Biochemist: The target is a DUF4189 domain-containing protein from Microcoleaceae, possibly just one domain of it, and the design is a 64-residue minibinder.

Target: MKTISFFSLVIGTSTTVFLATPAFADWAAIAYSRTSGRHGAVAERSTSQEAAKSAINTCGKADCEVIAIDNTACIAVAADRNGTVGAASHPKWASDAAKMAVSNCNRTAKGYCQVISSICSNGGSSR

Starting design: MSKYKITITPKGGKTRITIKTPEKDIDALLQVAVYIKRLLSKKLKRAAFVRLVSDYEAEVIIDN

Where does it sit?

Structural biologist: Along the target strand around V66 to I69, which pairs with the binder's third strand. The binder's helix lies against target W27, S48 and Q49, and other contacts reach A87 to S89 and N104. All structures and outcomes here are computed predictions about the interface, not measurements.

Biochemist: Is G13A+Y35G an upgrade over the starting design?

Structural biologist: Yes, a predicted upgrade, and it becomes the working design. Binder loop position 13 only grazes target R107 before and after, and helix position 35 has no steady contact either way, so the contacts don't explain the gain.

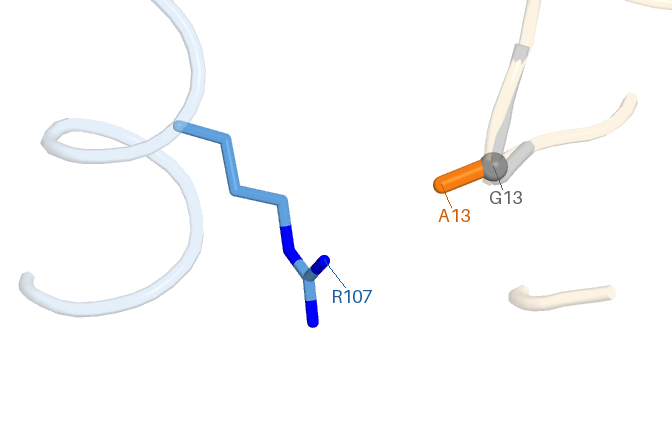
G13A beside target R107, with the old side chain gray, the new one orange and target residues blue. Each close-up shows one of several predicted models, with close polar atoms joined by dashes; the text counts only contacts that most of the models share.

Biochemist: After K14N+F49T, does the binder attach better?

Structural biologist: No, it is predicted to attach far less well. In the binder's second strand, N14 loses the lysine's hydrogen bond to target N104. In the third, F49 covers target A87, A88 and S89, while the smaller threonine reaches only the alanines. The pose shifts, binder L30 leaves target W27, and new salt bridges elsewhere don't compensate.

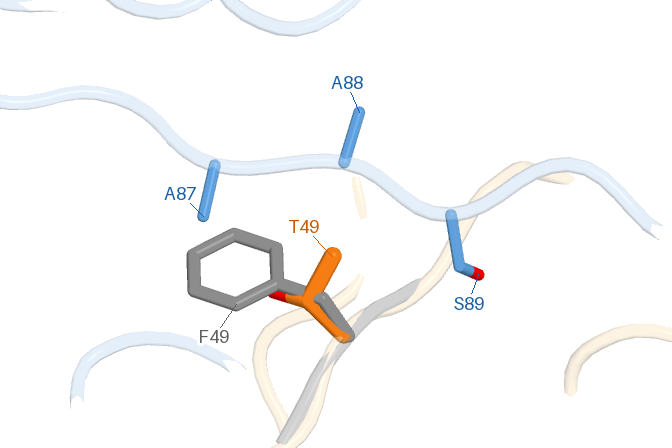
F49T with target A87, A88 and S89, the old binder laid onto the new pose.

Biochemist: Any binding penalty from K14A+L30T+F49A+L52K?

Structural biologist: Yes, a large predicted penalty, with no reliable pose. Binder L30 normally rests on target W27, S48 and I69, and binder L52 on target V66. Replacing both leucines and F49 strips away much nonpolar surface, a plausible cause, though no single change can be blamed.

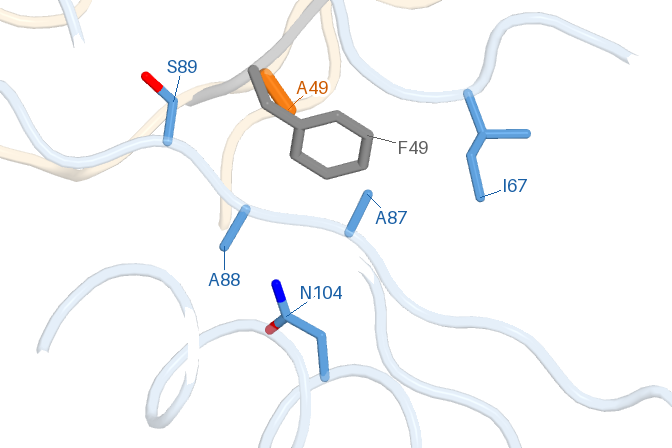
F49A near target A87 to S89, the variant laid onto the earlier design's pose.

Biochemist: Is K14V+R38N an upgrade?

Structural biologist: Yes, a predicted upgrade, and both changes carry forward. Binder V14 gives up the hydrogen bond to target N104 but removes a positive charge near target R107. On the binder's helix, N38 bonds to target T72 where arginine bonded to N71, and the backbone of binder A48 gains a hydrogen bond to target S89. Reduced repulsion may help, although K14 also disappears in the two preceding variants, so that alone guarantees nothing.

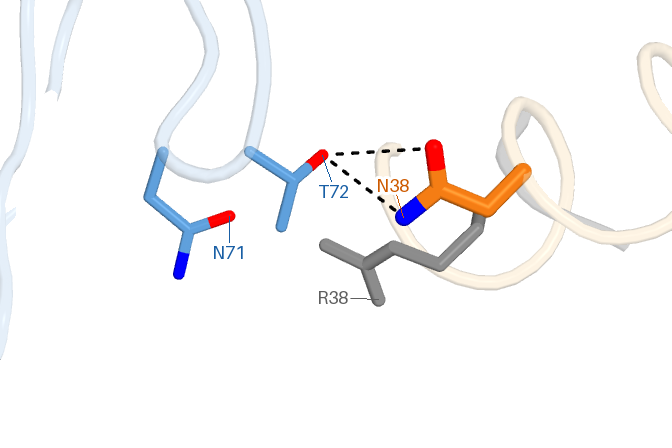
R38N with target N71 and T72.

Biochemist: Does D27L+L52M make it attach better?

Structural biologist: No, far less well in the model. Binder D27, on the helix, hydrogen-bonds to the target's S48 side chain and the backbone of S48 and Q49, which a leucine side chain cannot do. The binder settles differently, with L27 against target A52, V66 and I69, and M52 pairing with target A87 instead of V66. Losing the aspartate anchor may permit that move.

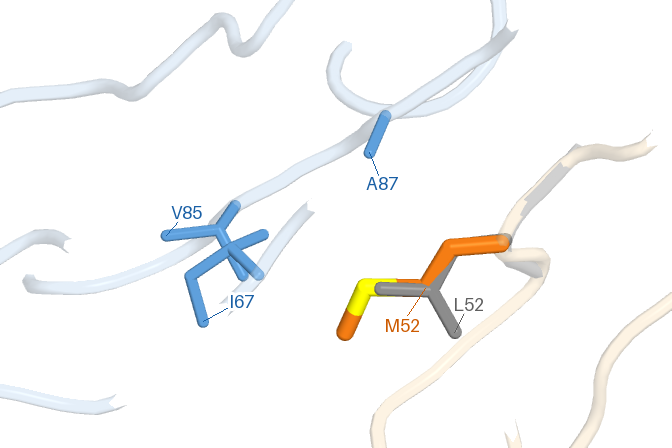
L52M with target I67, V85 and A87, the old binder laid onto the new pose.

Biochemist: Any penalty from L30M+N38Y+F49H+R51I?

Structural biologist: Yes, a heavy one is predicted, and the pose is uncertain. Isoleucine cannot keep binder R51's salt bridge to target E65, histidine puts a more polar ring where F49 meets the target's alanines, and the contacts of binder L30 and N38 are put at risk too. Their shares can't be separated.

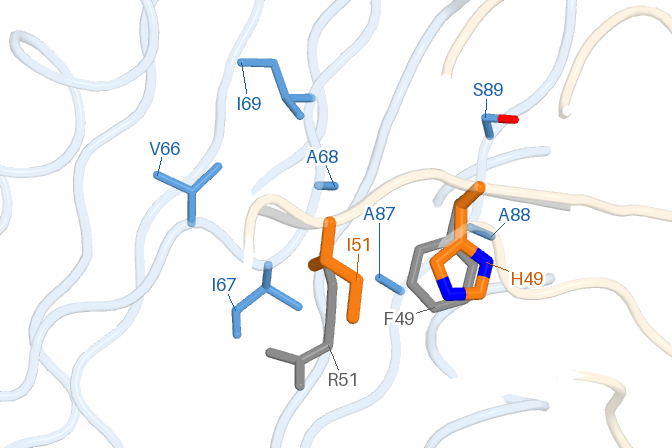
F49H+R51I near target I67, I69 and A87 to S89, the variant laid onto the earlier design's pose.

Biochemist: Is L30Q+L52M an upgrade?

Structural biologist: No, a large predicted downgrade, without a dependable pose. Glutamine brings a polar amide to the largely nonpolar patch at target W27 and I69, while methionine is more flexible than the leucine on target V66. Either could matter.

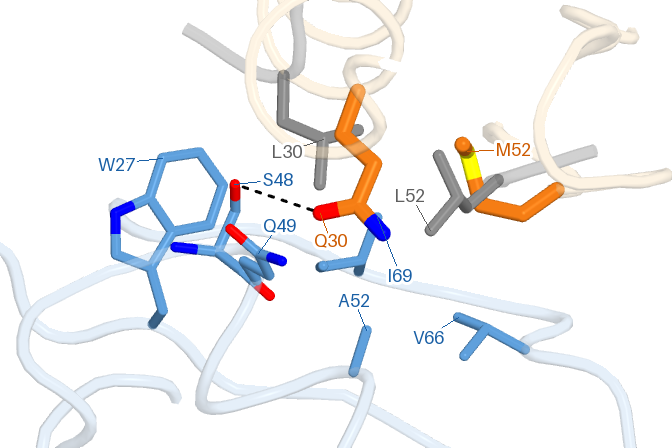
L30Q+L52M with target W27, S48, V66 and I69.

Biochemist: Does it attach better with I8V+R51K?

Structural biologist: No, about as before by prediction, so the working design stays. Binder position 8, in the first strand, has no steady target contact. K51 keeps the salt bridge to target E65 and the packing on I67, though it lies near the positive target R34. A long, positive side chain seems sufficient here.

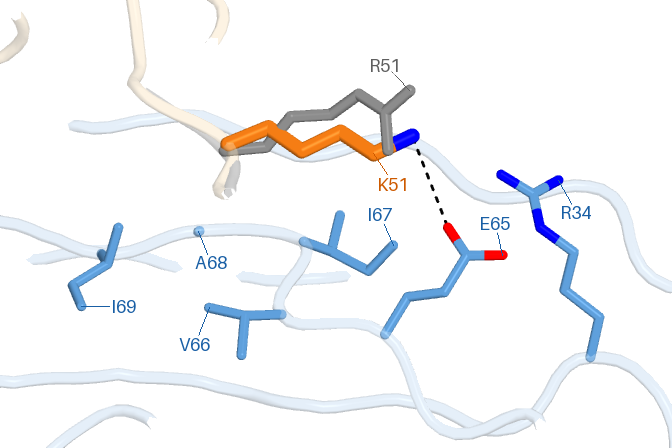
R51K with target R34, E65 and I67.

Biochemist: Any penalty from V14D+V50F?

Structural biologist: Yes, a large computed penalty, with no trustworthy pose. Binder V50 pairs backbone to backbone with target I69 and packs against it, so a phenyl ring may crowd the strand junction. Aspartate near target R107 sounds attractive, but it is a poor strand former, and its own effect is unknown.

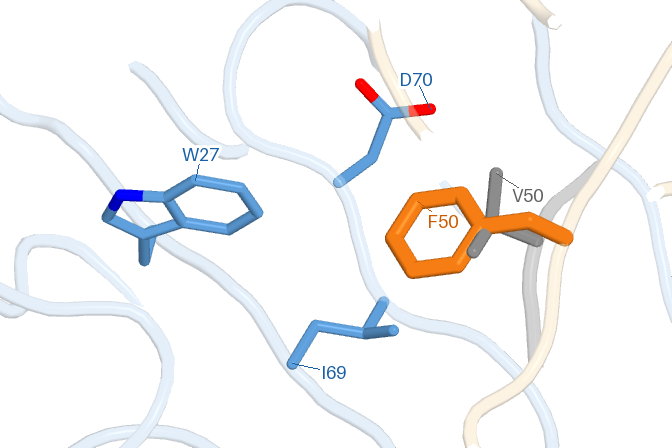
V50F near target W27, I69 and D70, the variant laid onto the earlier design's pose.

Biochemist: Is A48S+L52Y an upgrade?

Structural biologist: No, a steep predicted downgrade. Binder S48 adds backbone pairing with target S89, and binder Q31 gains contact with target W27. But Y52, while still touching target V66, loses its backbone hydrogen bond there. The larger ring may pry open that end of the paired strands.

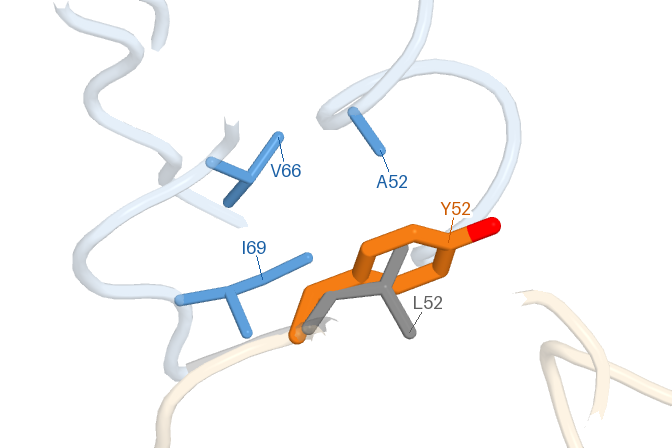
L52Y with target A52, V66 and I69.

Biochemist: After K3T+D63A, does it attach better?

Structural biologist: No, the prediction is far weaker attachment. Binder loop position 3 has no steady contact, and D63, in the fourth strand, only brushes target N104 and R107 before alanine loses even that. Binder K37 gains a hydrogen bond to target T72. Removing a negative charge near R107 may hurt, but these contacts hardly explain such a drop.

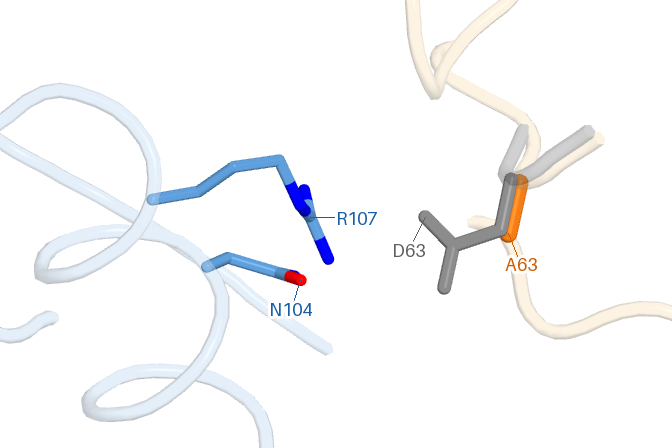
D63A with target N104 and R107.

Biochemist: Any penalty from I8V+A13Y+G35D+A47E?

Structural biologist: None; it's a predicted bonus, and this becomes the working design. In the binder's loops, E47 packs on target M100, which alanine scarcely reaches, and Y13 offers an aromatic face to target R107 where alanine offers a methyl. Binder positions 8 and 35 still lack steady contact, although aspartate could stiffen the helix relative to glycine. Extra contact at the rim is plausible, but no change is isolated.

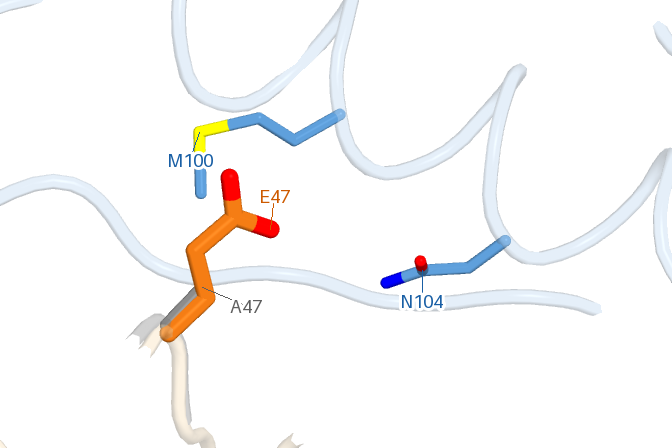
A47E with target M100 and N104.

Biochemist: Is L30I+R51V an upgrade?

Structural biologist: No, a major predicted downgrade, and no pose is convincing. Valine cannot form the salt bridge to target E65. Isoleucine stays nonpolar but branches closer to the backbone than leucine, which may suit neither the binder's helix nor the patch at target W27.

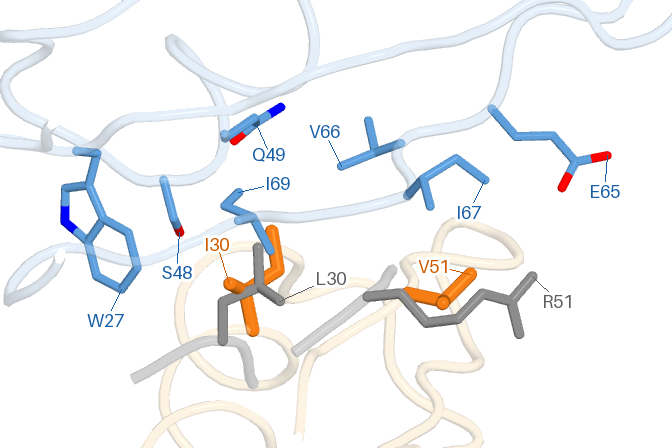
L30I+R51V with target W27, S48, E65, I67 and I69.

Biochemist: Does L30W+V34Q+E47F+A48H make it attach better?

Structural biologist: No, far less well as modelled, with no settled pose. Binder L30 and V34 both rest on target W27, and this makes one bulky and the other polar. It also puts rings beside target M100 and S89. Crowding is a reasonable guess, but its source is unresolved.

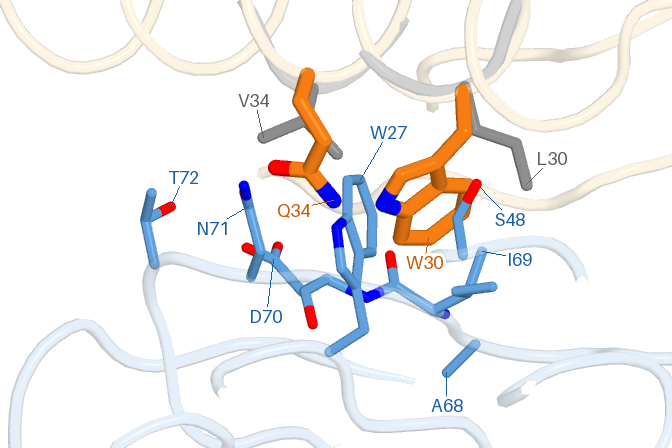
L30W+V34Q near target W27, S48 and I69, the variant laid onto the earlier design's pose.

Biochemist: Any penalty from F49W+V50I?

Structural biologist: Yes, a predicted penalty, though a moderate one. Binder W49 keeps target A87 and A88 and also reaches N104, I50 preserves the pairing with target I69, and binder K37 adds packing on target D70. The contacts show no obvious loss; the larger side chains may simply fit less comfortably.

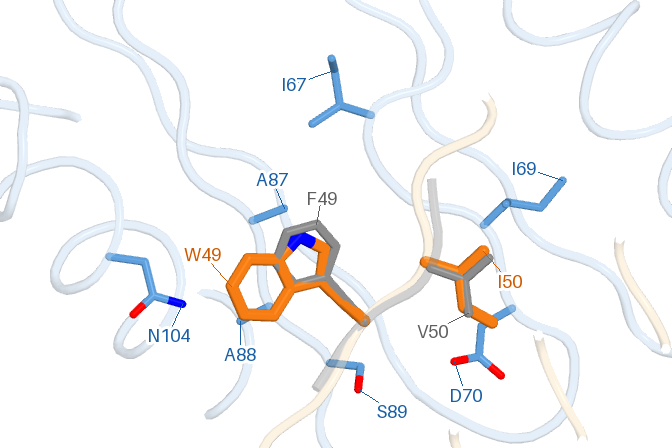
F49W+V50I with target I69, A87, A88 and N104.

Biochemist: Is P22S+L39T an upgrade?

Structural biologist: No, a predicted sideways move, and it isn't kept. Neither binder position, one in a loop and one in the helix, steadily touches the target before or after.

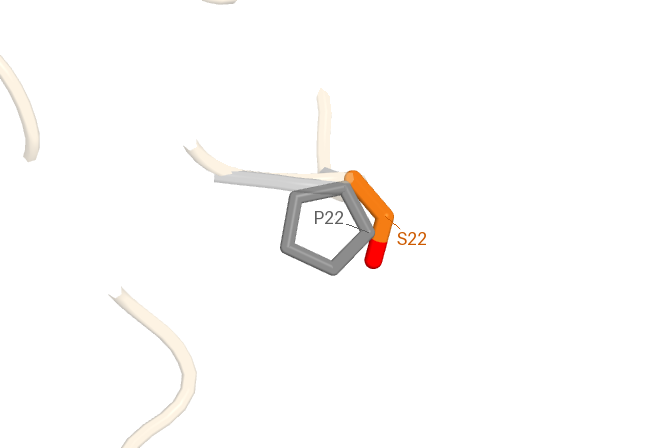
P22S, with no target residue close enough to be drawn.

Biochemist: Does it attach better with I36M+R51K?

Structural biologist: No, about as before in the prediction, so nothing carries forward. Binder helix position 36 makes no steady contact. K51 again holds target E65 and I67 despite the nearby target R34, supporting lysine as a substitute for arginine.

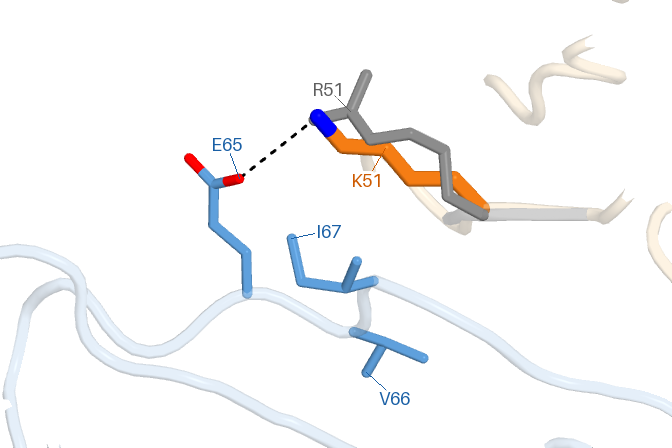
R51K with target E65, V66 and I67.

Biochemist: Any penalty from D27S+N38T?

Structural biologist: Yes, a large one is predicted, with no reliable pose. Both binder replacements can hydrogen-bond, but they are shorter and may not reach target S48, Q49 and T72. Serine also lacks the charge that suits aspartate to backbone NH groups. Like D27L, this hints at an anchor, without isolating it.

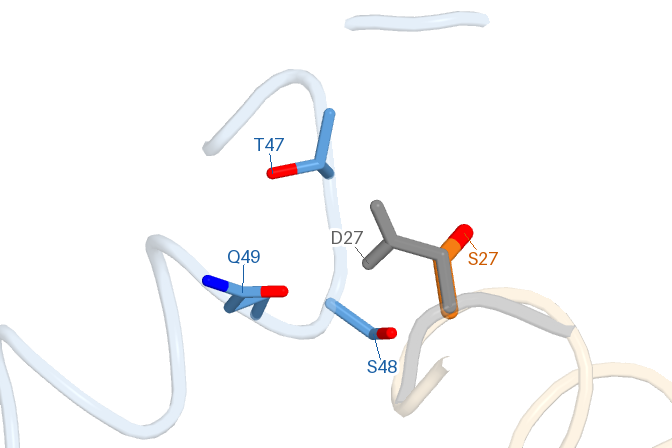
D27S near target T47, S48 and Q49, the variant laid onto the earlier design's pose.

Biochemist: Is Y13E+V34I an upgrade?

Structural biologist: No, a large predicted downgrade. Binder E13 gains a salt bridge to target R107, and I34 touches target D70 as well as W27. However, binder L30 loses target W27 and binder N38 loses its bond to target T72. The extra bulk at 34 may displace the helix, though losing the tyrosine could also count.

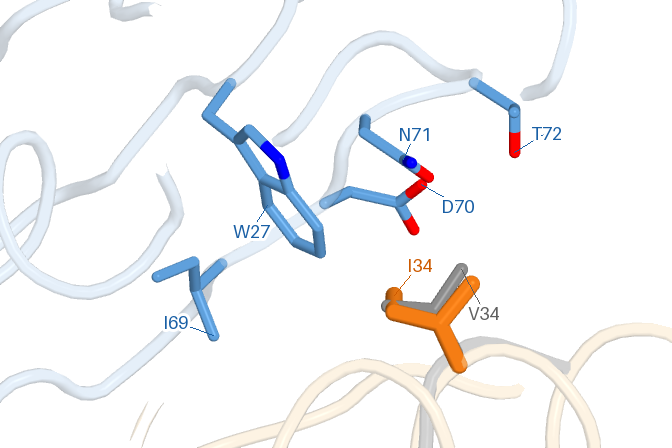
V34I with target W27, I69, D70 and T72.

Biochemist: Which design comes out best overall?

Structural biologist: The one carrying I8V+G13Y+K14V+Y35D+R38N+A47E relative to the start. Its predicted binding is far better, and its interface is modelled with confidence.

Final design: MSKYKITVTPKGYVTRITIKTPEKDIDALLQVAVDIKNLLSKKLKREAFVRLVSDYEAEVIIDN

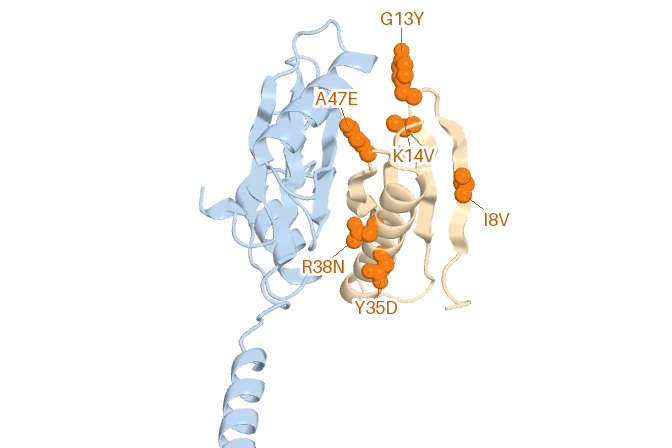
The whole final complex, target pale blue and binder pale orange, with side chains that differ from the start as orange spheres.

Biochemist: What does this target want from a binder?

Structural biologist: The predictions favor a snug strand pairing, with binder V50 and L52 bonded to the backbone of target I69 and V66. Alongside, they favor phenylalanine at binder 49 over target A87 and A88, and arginine or lysine at 51 for target E65. On the helix, they favor aspartate at 27 for target S48 and Q49, and leucine at 30 and valine at 34 against target W27. Binder Q31, K37 and N38 supply polar partners for target N71, D70 and T72.

At the rim, the favored design has binder E47 on target M100, Y13 and D63 at target R107, and an uncharged residue at 14. Because changes come in groups, these individual preferences are inferences. The predictions argue against enlarging the central nonpolar residues or making them polar, removing the charges at binder 27, 51 or 63, and trading established packing or backbone bonds for a new contact.